A tryptophan, set in a strand whose backbone is open to pairing with a partner, is the landmark of this site on a NERD domain-containing protein from Actinomycetes. The binder is a 64-residue minibinder. All structures here are computed, and each outcome is a forecast of how binding changes, with no measurement behind it.

Target sequence: MRNLLPDQPPFRAWSNFEFRDSHGRWHEVDLLVLGRRRLHLIELKYYSGQLRGDDHTWLRSGHRAEDSPLKLARRKAQYFKSKLTDEYDRWVRERRVRNAPPAYQVIPWVQESVFLHHPQLVSELSESSAMGLYGIDGLENHSHLPGISELLLEPGDQRHPIRETVLAELMSRIGLVQRRQREAGSWVITEQAIAEGDGWQEWKAFHARVRRGAAGVPVGRRHR

Starting binder: MDEKSIAKLLAIVSGSDGTQSVYLSEEELKALLFAFSEAFDKGNRNLTREDIRKAFKKAEKYSK

Co-folded model of the target and the binder:
Amino acid sequence: MRNLLPDQPPFRAWSNFEFRDSHGRWHEVDLLVLGRRRLHLIELKYYSGQLRGDDHTWLRSGHRAEDSPLKLARRKAQYFKSKLTDEYDRWVRERRVRNAPPAYQVIPWVQESVFLHHPQLVSELSESSAMGLYGIDGLENHSHLPGISELLLEPGDQRHPIRETVLAELMSRIGLVQRRQREAGSWVITEQAIAEGDGWQEWKAFHARVRRGAAGVPVGRRHR
Amino acid sequence: MDEKSIAKLLAIVSGSDGTQSVYLSEEELKALLFAFSEAFDKGNRNLTREDIRKAFKKAEKYSK
């Protein structure tokens, strides 16, 4: 009964991180949820209005045509699963684990999806072109998409139990980094512009304060 | 919604260190996913605890 307290929930989430694939390319992940039977790699899209097109191309009024983000998400999911698999195999070798189960029994499926979370979104995609797209719970009649909880709250599979402790260990070992562009880039530009709002001279004064260790210094920007 | 749940949401939205994770109940996950629209609708990268509380209050209307 005590283990029903709020600090032991069934789900685990990581967000806003980057990982490096085996070819050295960086990939950004908006949200990763460990669910009852699989890892969910979720792309977040804040699109409103009518979404048209097909499973290759998306069209929105007032915007250039774009490739469907599902293809990119699928590649990210495949690379991420490979990253976990390689790290599991390395971990087993380093620990000299006898009779370790093969990686395919430990690393769950990594399922890509796109969460369209603007409440004014209306999908006009066909059912087949919308496979993998989800909207806000309770807005299915407006968005024409299933709610994201339909995906994430799927029941578990007792035949293939989630190995949470191992997965958490692997996540700590694969060199994930927080995505810096949203914070560091914006901070630097904002501080330069706001360094009291008077242009180049204020930027120079701000930069001098930062070298002396003034508060508000971008963490990743201090180099010698 | 208690302060612990608010802290969980802030960690997720702010993009915490990838070596850390956040445990979520089923109800917290539902509320978080619904509240994303409110947080990102403002375009505010410096969300406050009050912004998150407002998002969860709005999400309660749709989580049932």

In the starting model, binder Val22 and Leu24 pair with the target strand that carries this tryptophan, Trp14. The binder's second helix lies across a largely hydrophobic surface nearby. Each trial edits the running best and is compared with it.

## Trial 1: Leu29

L29R, in the binder's second helix, is predicted to weaken binding greatly. The leucine nestles against target Phe11, Val33 and Leu152, whereas the arginine variant yields no reliable complex. This greasy patch probably cannot repay the cost of taking a charged group out of water.

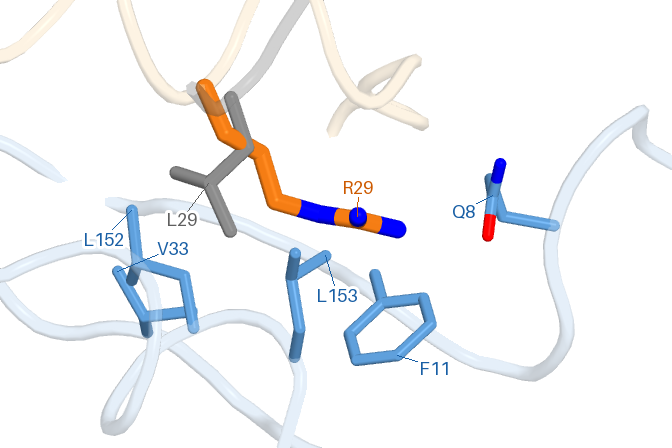
L29R near target Phe11, Val33 and Leu152, with the old side chain gray, the new one orange and target residues blue. These views use one predicted model apiece and draw its polar contacts as dashes; the description keeps to bonds found in a majority of the models.

## Trial 2: Leu24

With L24E, in the binder's strand, predicted affinity decreases sharply. Leu24 hydrogen-bonds to target Phe11, backbone to backbone, and the glutamate variant cannot be placed with confidence. Glutamate has the same backbone groups, so the trouble presumably lies in its charged side chain.

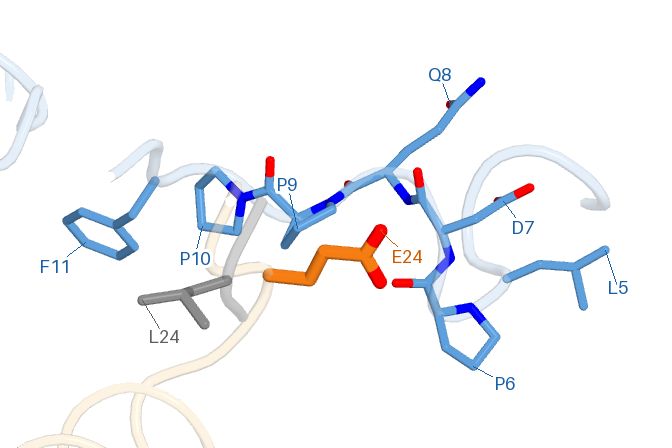
L24E, laid onto the earlier pose, near target Pro9, Pro10 and Phe11.

## Trial 3: Tyr62

Y62K, in the third helix, is predicted to diminish binding. The tyrosine rests against target Leu139, while lysine finds no lasting partner. The binder repositions, gaining contact with target Trp187 as its Phe34 leaves target Ile136. A broad ring may suit this spot better than a flexible, charged chain.

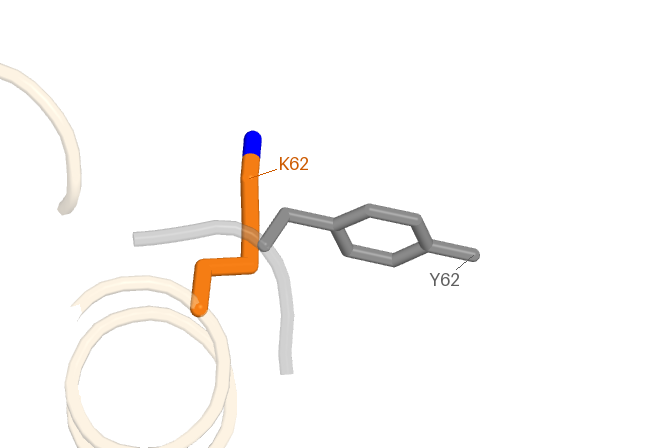
Y62K, with the old binder laid onto the new pose and no target residue close enough to draw.

## Trial 4: Leu24

L24R is predicted to weaken binding severely. No credible complex emerges to preserve the strand pairing with target Phe11. Since a positive charge fares as poorly as a negative one, the sign of the charge seems not to be the issue.

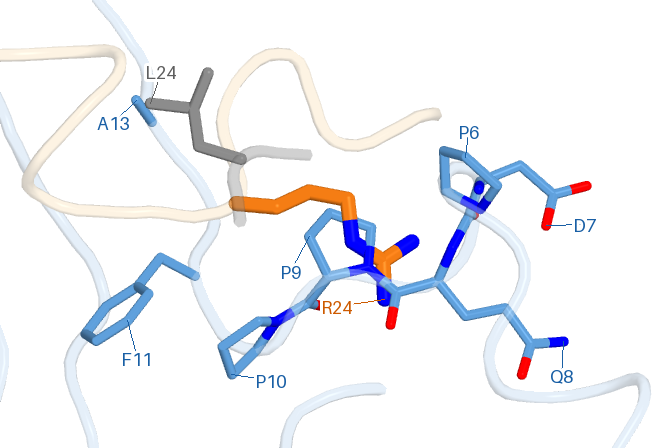
L24R, laid onto the earlier pose, near target Pro10, Phe11 and Ala13.

## Trial 5: Leu24

Predicted affinity decreases steeply with L24H. Again the pairing with target Phe11 gives way to an uncertain placement, although histidine is mostly uncharged. All three replacements are more polar than leucine, suggesting that a nonpolar side chain supports the strand, either at the interface or within the binder's fold.

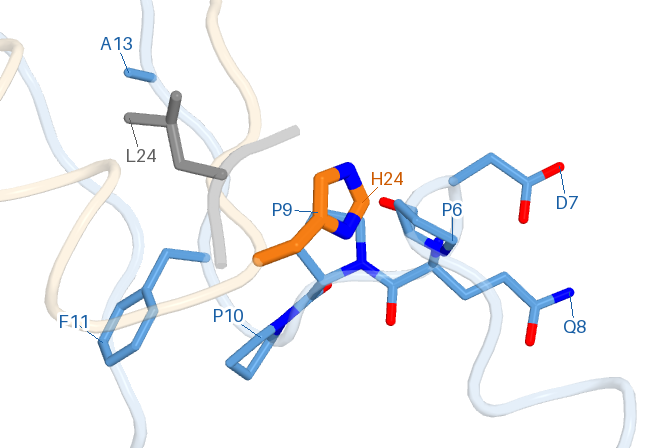
L24H, laid onto the earlier pose, near target Pro10, Phe11 and Ala13.

## Trial 6: Lys54

K54R, in the third helix, is predicted to boost binding greatly and becomes the running best. Neither side chain keeps in touch with the target, but the binder settles differently and the loop before its strand engages. Binder Asp17 and Gly18 gain backbone hydrogen bonds with target Gln178 and Ser15, respectively, and binder Thr19 meets target Val177. These contacts plausibly account for the gain, though how arginine brings them about is unclear.

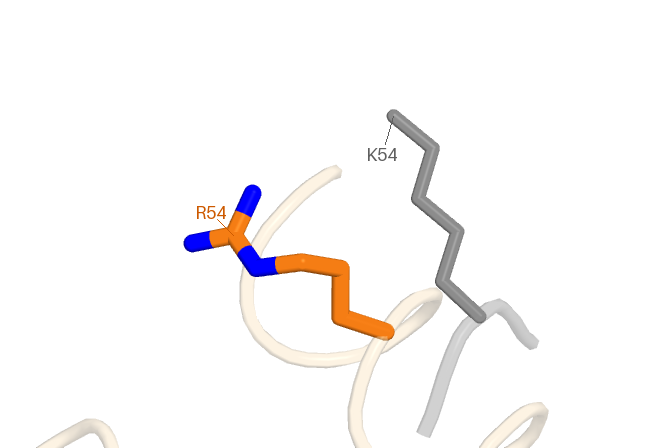
K54R, with no target residue close enough to draw.

## Trial 7: Arg45

Predicted affinity increases with R45K, which joins K54R in the running best. Neither residue at this binder loop position holds a stable contact with the target. The binder moves, and its Ile12 loses a backbone hydrogen bond with target Ser15, so the contacts do not explain the improvement.

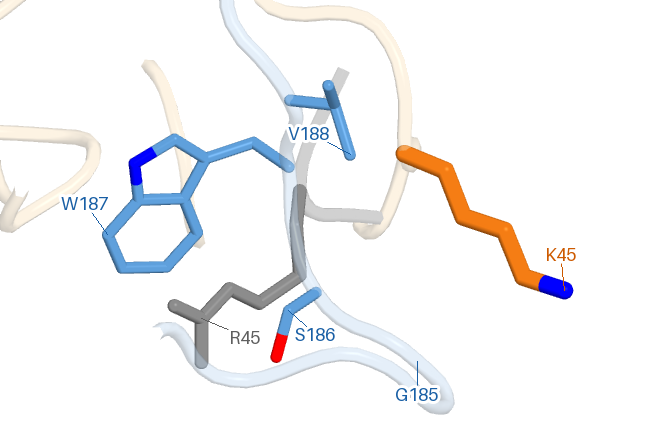
R45K, with the old binder laid onto the new pose, near target Ser186, Trp187 and Val188.

## Trial 8: Ser21

S21M, just before the binder's strand, leaves predicted affinity about the same and is not kept. Methionine retains serine's contact with target Arg12 and Trp14 and reaches Ala168, but gives up the hydrogen bond to Arg12. Binder Tyr23 also loses its bonds to target Arg12 and Glu164. Added nonpolar contact may offset the polar losses.

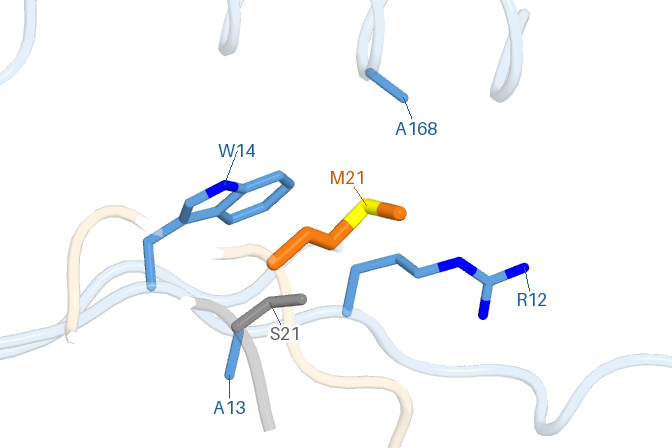
S21M near target Arg12, Trp14 and Ala168.

## Trial 9: Asp17

D17P is predicted to weaken binding. Proline touches target Trp200 in place of aspartate's backbone hydrogen bond with target Gln178, and as the binder moves, its Gly18 and Thr19 lose their bonds to Gln178 too. With a rigid ring and no amide hydrogen, proline probably disrupts the loop's bonding shape.

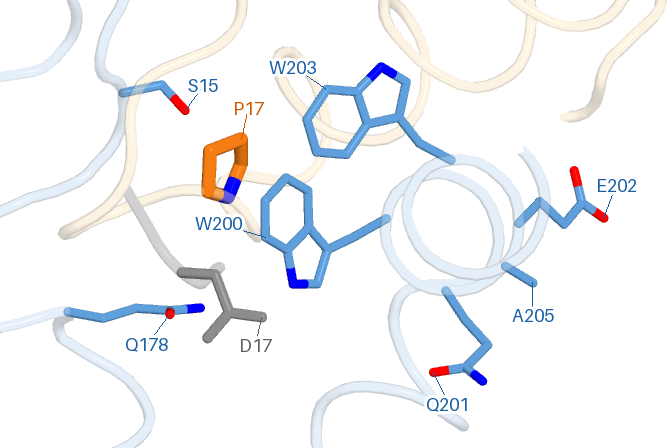
D17P near target Ser15, Gln178 and Trp200.

## Trial 10: Val22

Predicted binding holds steady with V22M, so valine stays. Both residues pair with the backbone of target Ala13, and the variant adds contact between binder Leu24 and that alanine. This strand position appears to work mainly through its backbone.

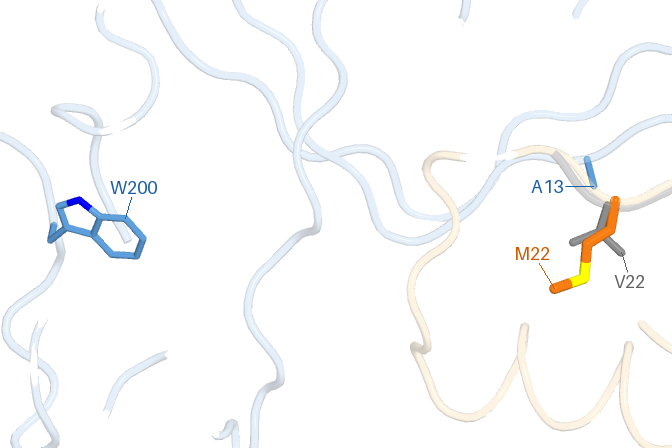
V22M near target Ala13 and Trp200.

## Trial 11: Leu47

L47A, in the loop after the second helix, is predicted to diminish binding drastically. Neither residue has a persistent target contact, yet the binder shifts and its Asp17, Gly18 and Thr19 all lose their hydrogen bonds with target Gln178. Leucine may brace the binder's own fold in a way the smaller alanine cannot.

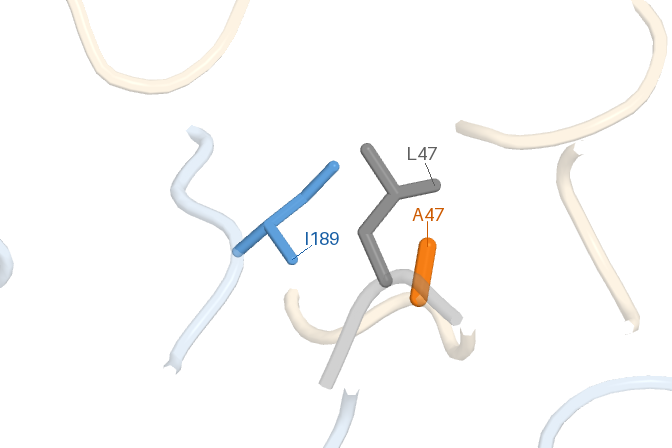
L47A, with the old binder laid onto the new pose, near target Ile189.

## Trial 12: Gly15

With G15Y, predicted affinity decreases. This loop glycine makes backbone hydrogen bonds with target Asn16 and Gln178, while tyrosine holds no contact. Binder Ile12 and Ser16 find new bonds in the altered arrangement, but Gly18 lets go of target Ser15 and Thr19 of Gln178. The loop probably depends on glycine's small size or flexibility.

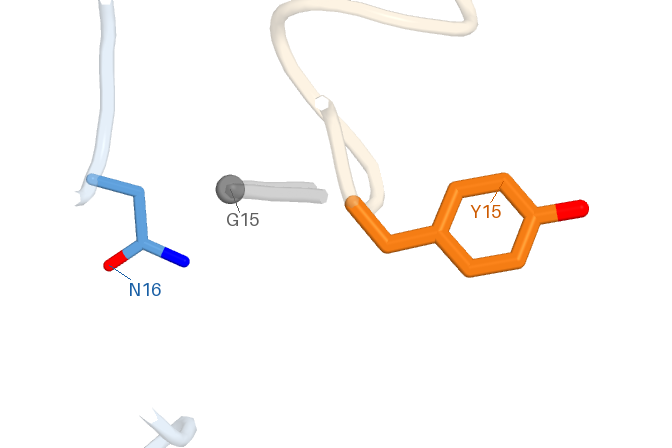
G15Y near target Asn16.

## Trial 13: Phe36

F36L, in the second helix, is predicted to weaken binding. Phenylalanine lies against target Leu31, Leu44 and His117. Leucine keeps Leu44 and His117 but trades Leu31 for Phe115 as the binder adjusts. The larger, flat ring likely fills this hydrophobic site better.

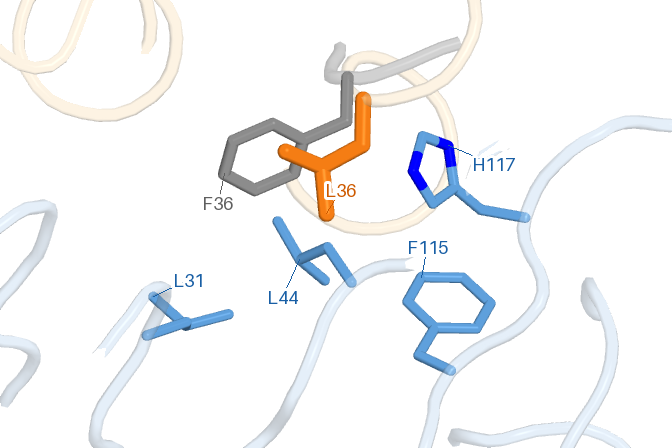
F36L near target Leu31, Leu44, Phe115 and His117.

## Trial 14: Gln20

Q20E makes little difference to predicted affinity and is set aside. Glutamine and glutamate alike only graze target Ala13 and Trp14. This loop side chain probably stays wet enough to tolerate a charge.

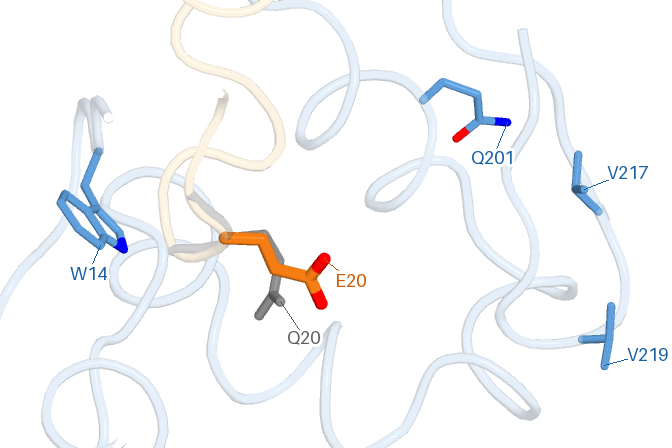
Q20E near target Trp14, Gln201, Val217 and Val219.

## Trial 15: Ala7

Predicted affinity is essentially unchanged by A7V, and the running best stands. Neither residue engages the target consistently from this spot in the first helix, so the extra bulk seems to have nothing to grip.

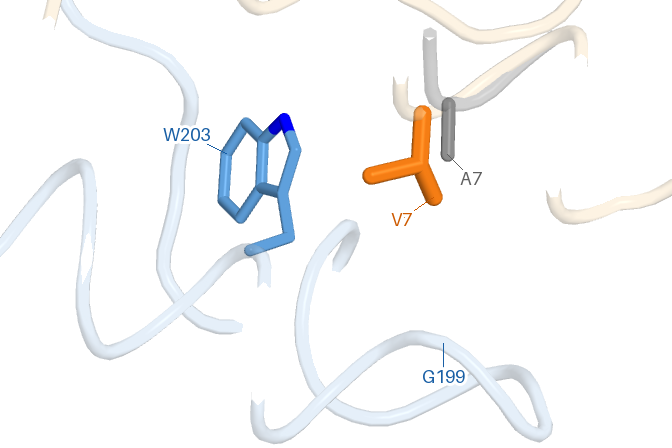
A7V near target Gly199 and Trp203.

## Trial 16: Gly18

G18A is predicted to diminish binding. Glycine's backbone bonds with target Ser15 and Gln178 give way to alanine's contact with target Phe17 and Gln178. Binder Ile12 regains its bond with Ser15, but Thr19 loses target Leu176, Val177 and its bond with Gln178. Even a methyl group appears enough to bend this loop out of place.

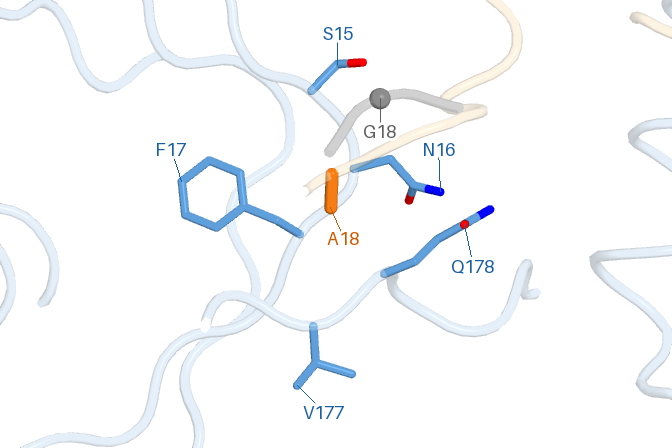
G18A near target Ser15, Phe17, Val177 and Gln178.

## Trial 17: Leu33

L33S, in the second helix, leaves predicted binding roughly level and is not adopted. Leucine sits among target Phe115, Ile148 and Leu152, whereas serine hydrogen-bonds to target Asp137. The binder resettles, bringing its Phe36 against Phe115 and moving its Leu29 from target Val33 to Leu153. The new bond and repacking may compensate for the missing leucine.

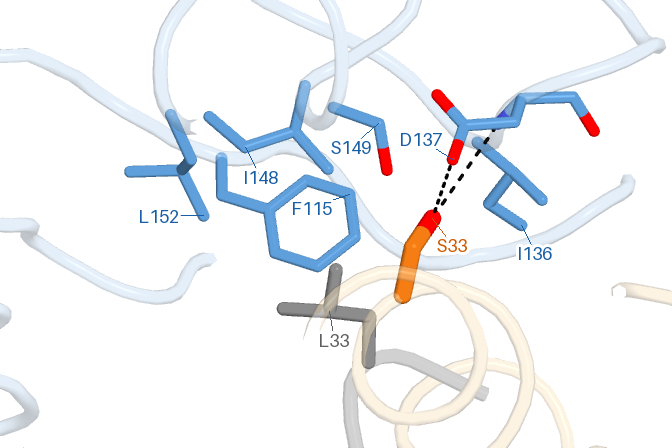
L33S near target Phe115, Asp137, Ile148 and Leu152.

## Trial 18: Lys45

K45L has no clear effect on predicted affinity, so lysine remains. The binder moves, but neither side chain settles against the target. Since leucine does about as well as lysine, and lysine better than arginine, positive charge seems unnecessary here.

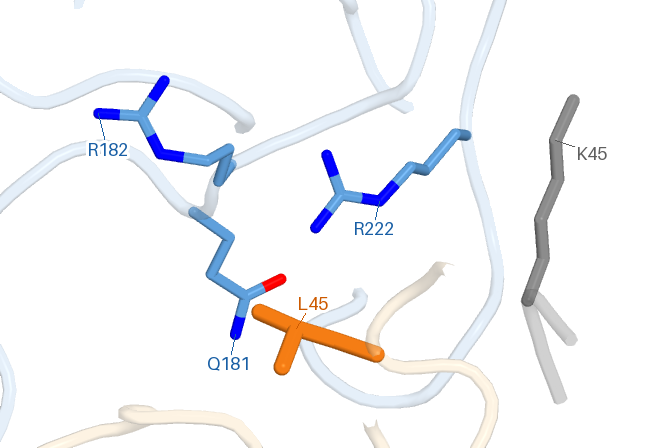
K45L, with the old binder laid onto the new pose, near target Gln181, Arg182 and Arg222.

## What the target wants

The best design overall carries R45K/K54R. It is modelled with confidence and predicted to bind far more strongly than the start.

Final binder: MDEKSIAKLLAIVSGSDGTQSVYLSEEELKALLFAFSEAFDKGNKNLTREDIRRAFKKAEKYSK

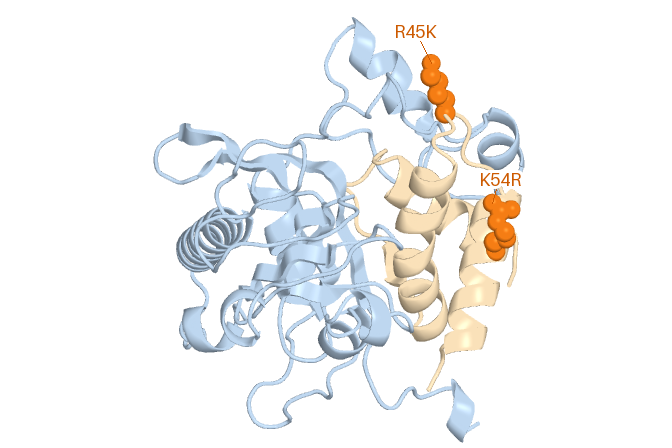
The final complex, with the target pale blue, the binder pale orange and side chains that differ from the start as orange spheres.

The predictions favor a binder strand paired with target Phe11 and Ala13, with leucine at binder position 24 rather than a polar or charged residue. The preceding loop does best with Gly15 and Gly18 intact and no proline at 17, leaving it free to bond with target Ser15, Asn16 and Gln178.

On the second helix, they favor hydrophobic Leu29 against target Phe11, Val33 and Leu152, where arginine should be avoided, and aromatic Phe36 against target Leu31, Leu44 and His117. Binder Glu26 forms a salt bridge with target Arg36, though no trial tests it. Binder positions 7, 20, 21, 22 and 33 tolerate the replacements tried, and tyrosine is preferred to lysine at 62.

Away from direct contact, the predictions favor Arg54, lysine or leucine at 45, and Leu47 left at full size. The large effects at 47 and 54 both coincide with changes in the binder loop's hold on target Gln178, which suggests that this target rewards a well-placed backbone as well as well-matched side chains.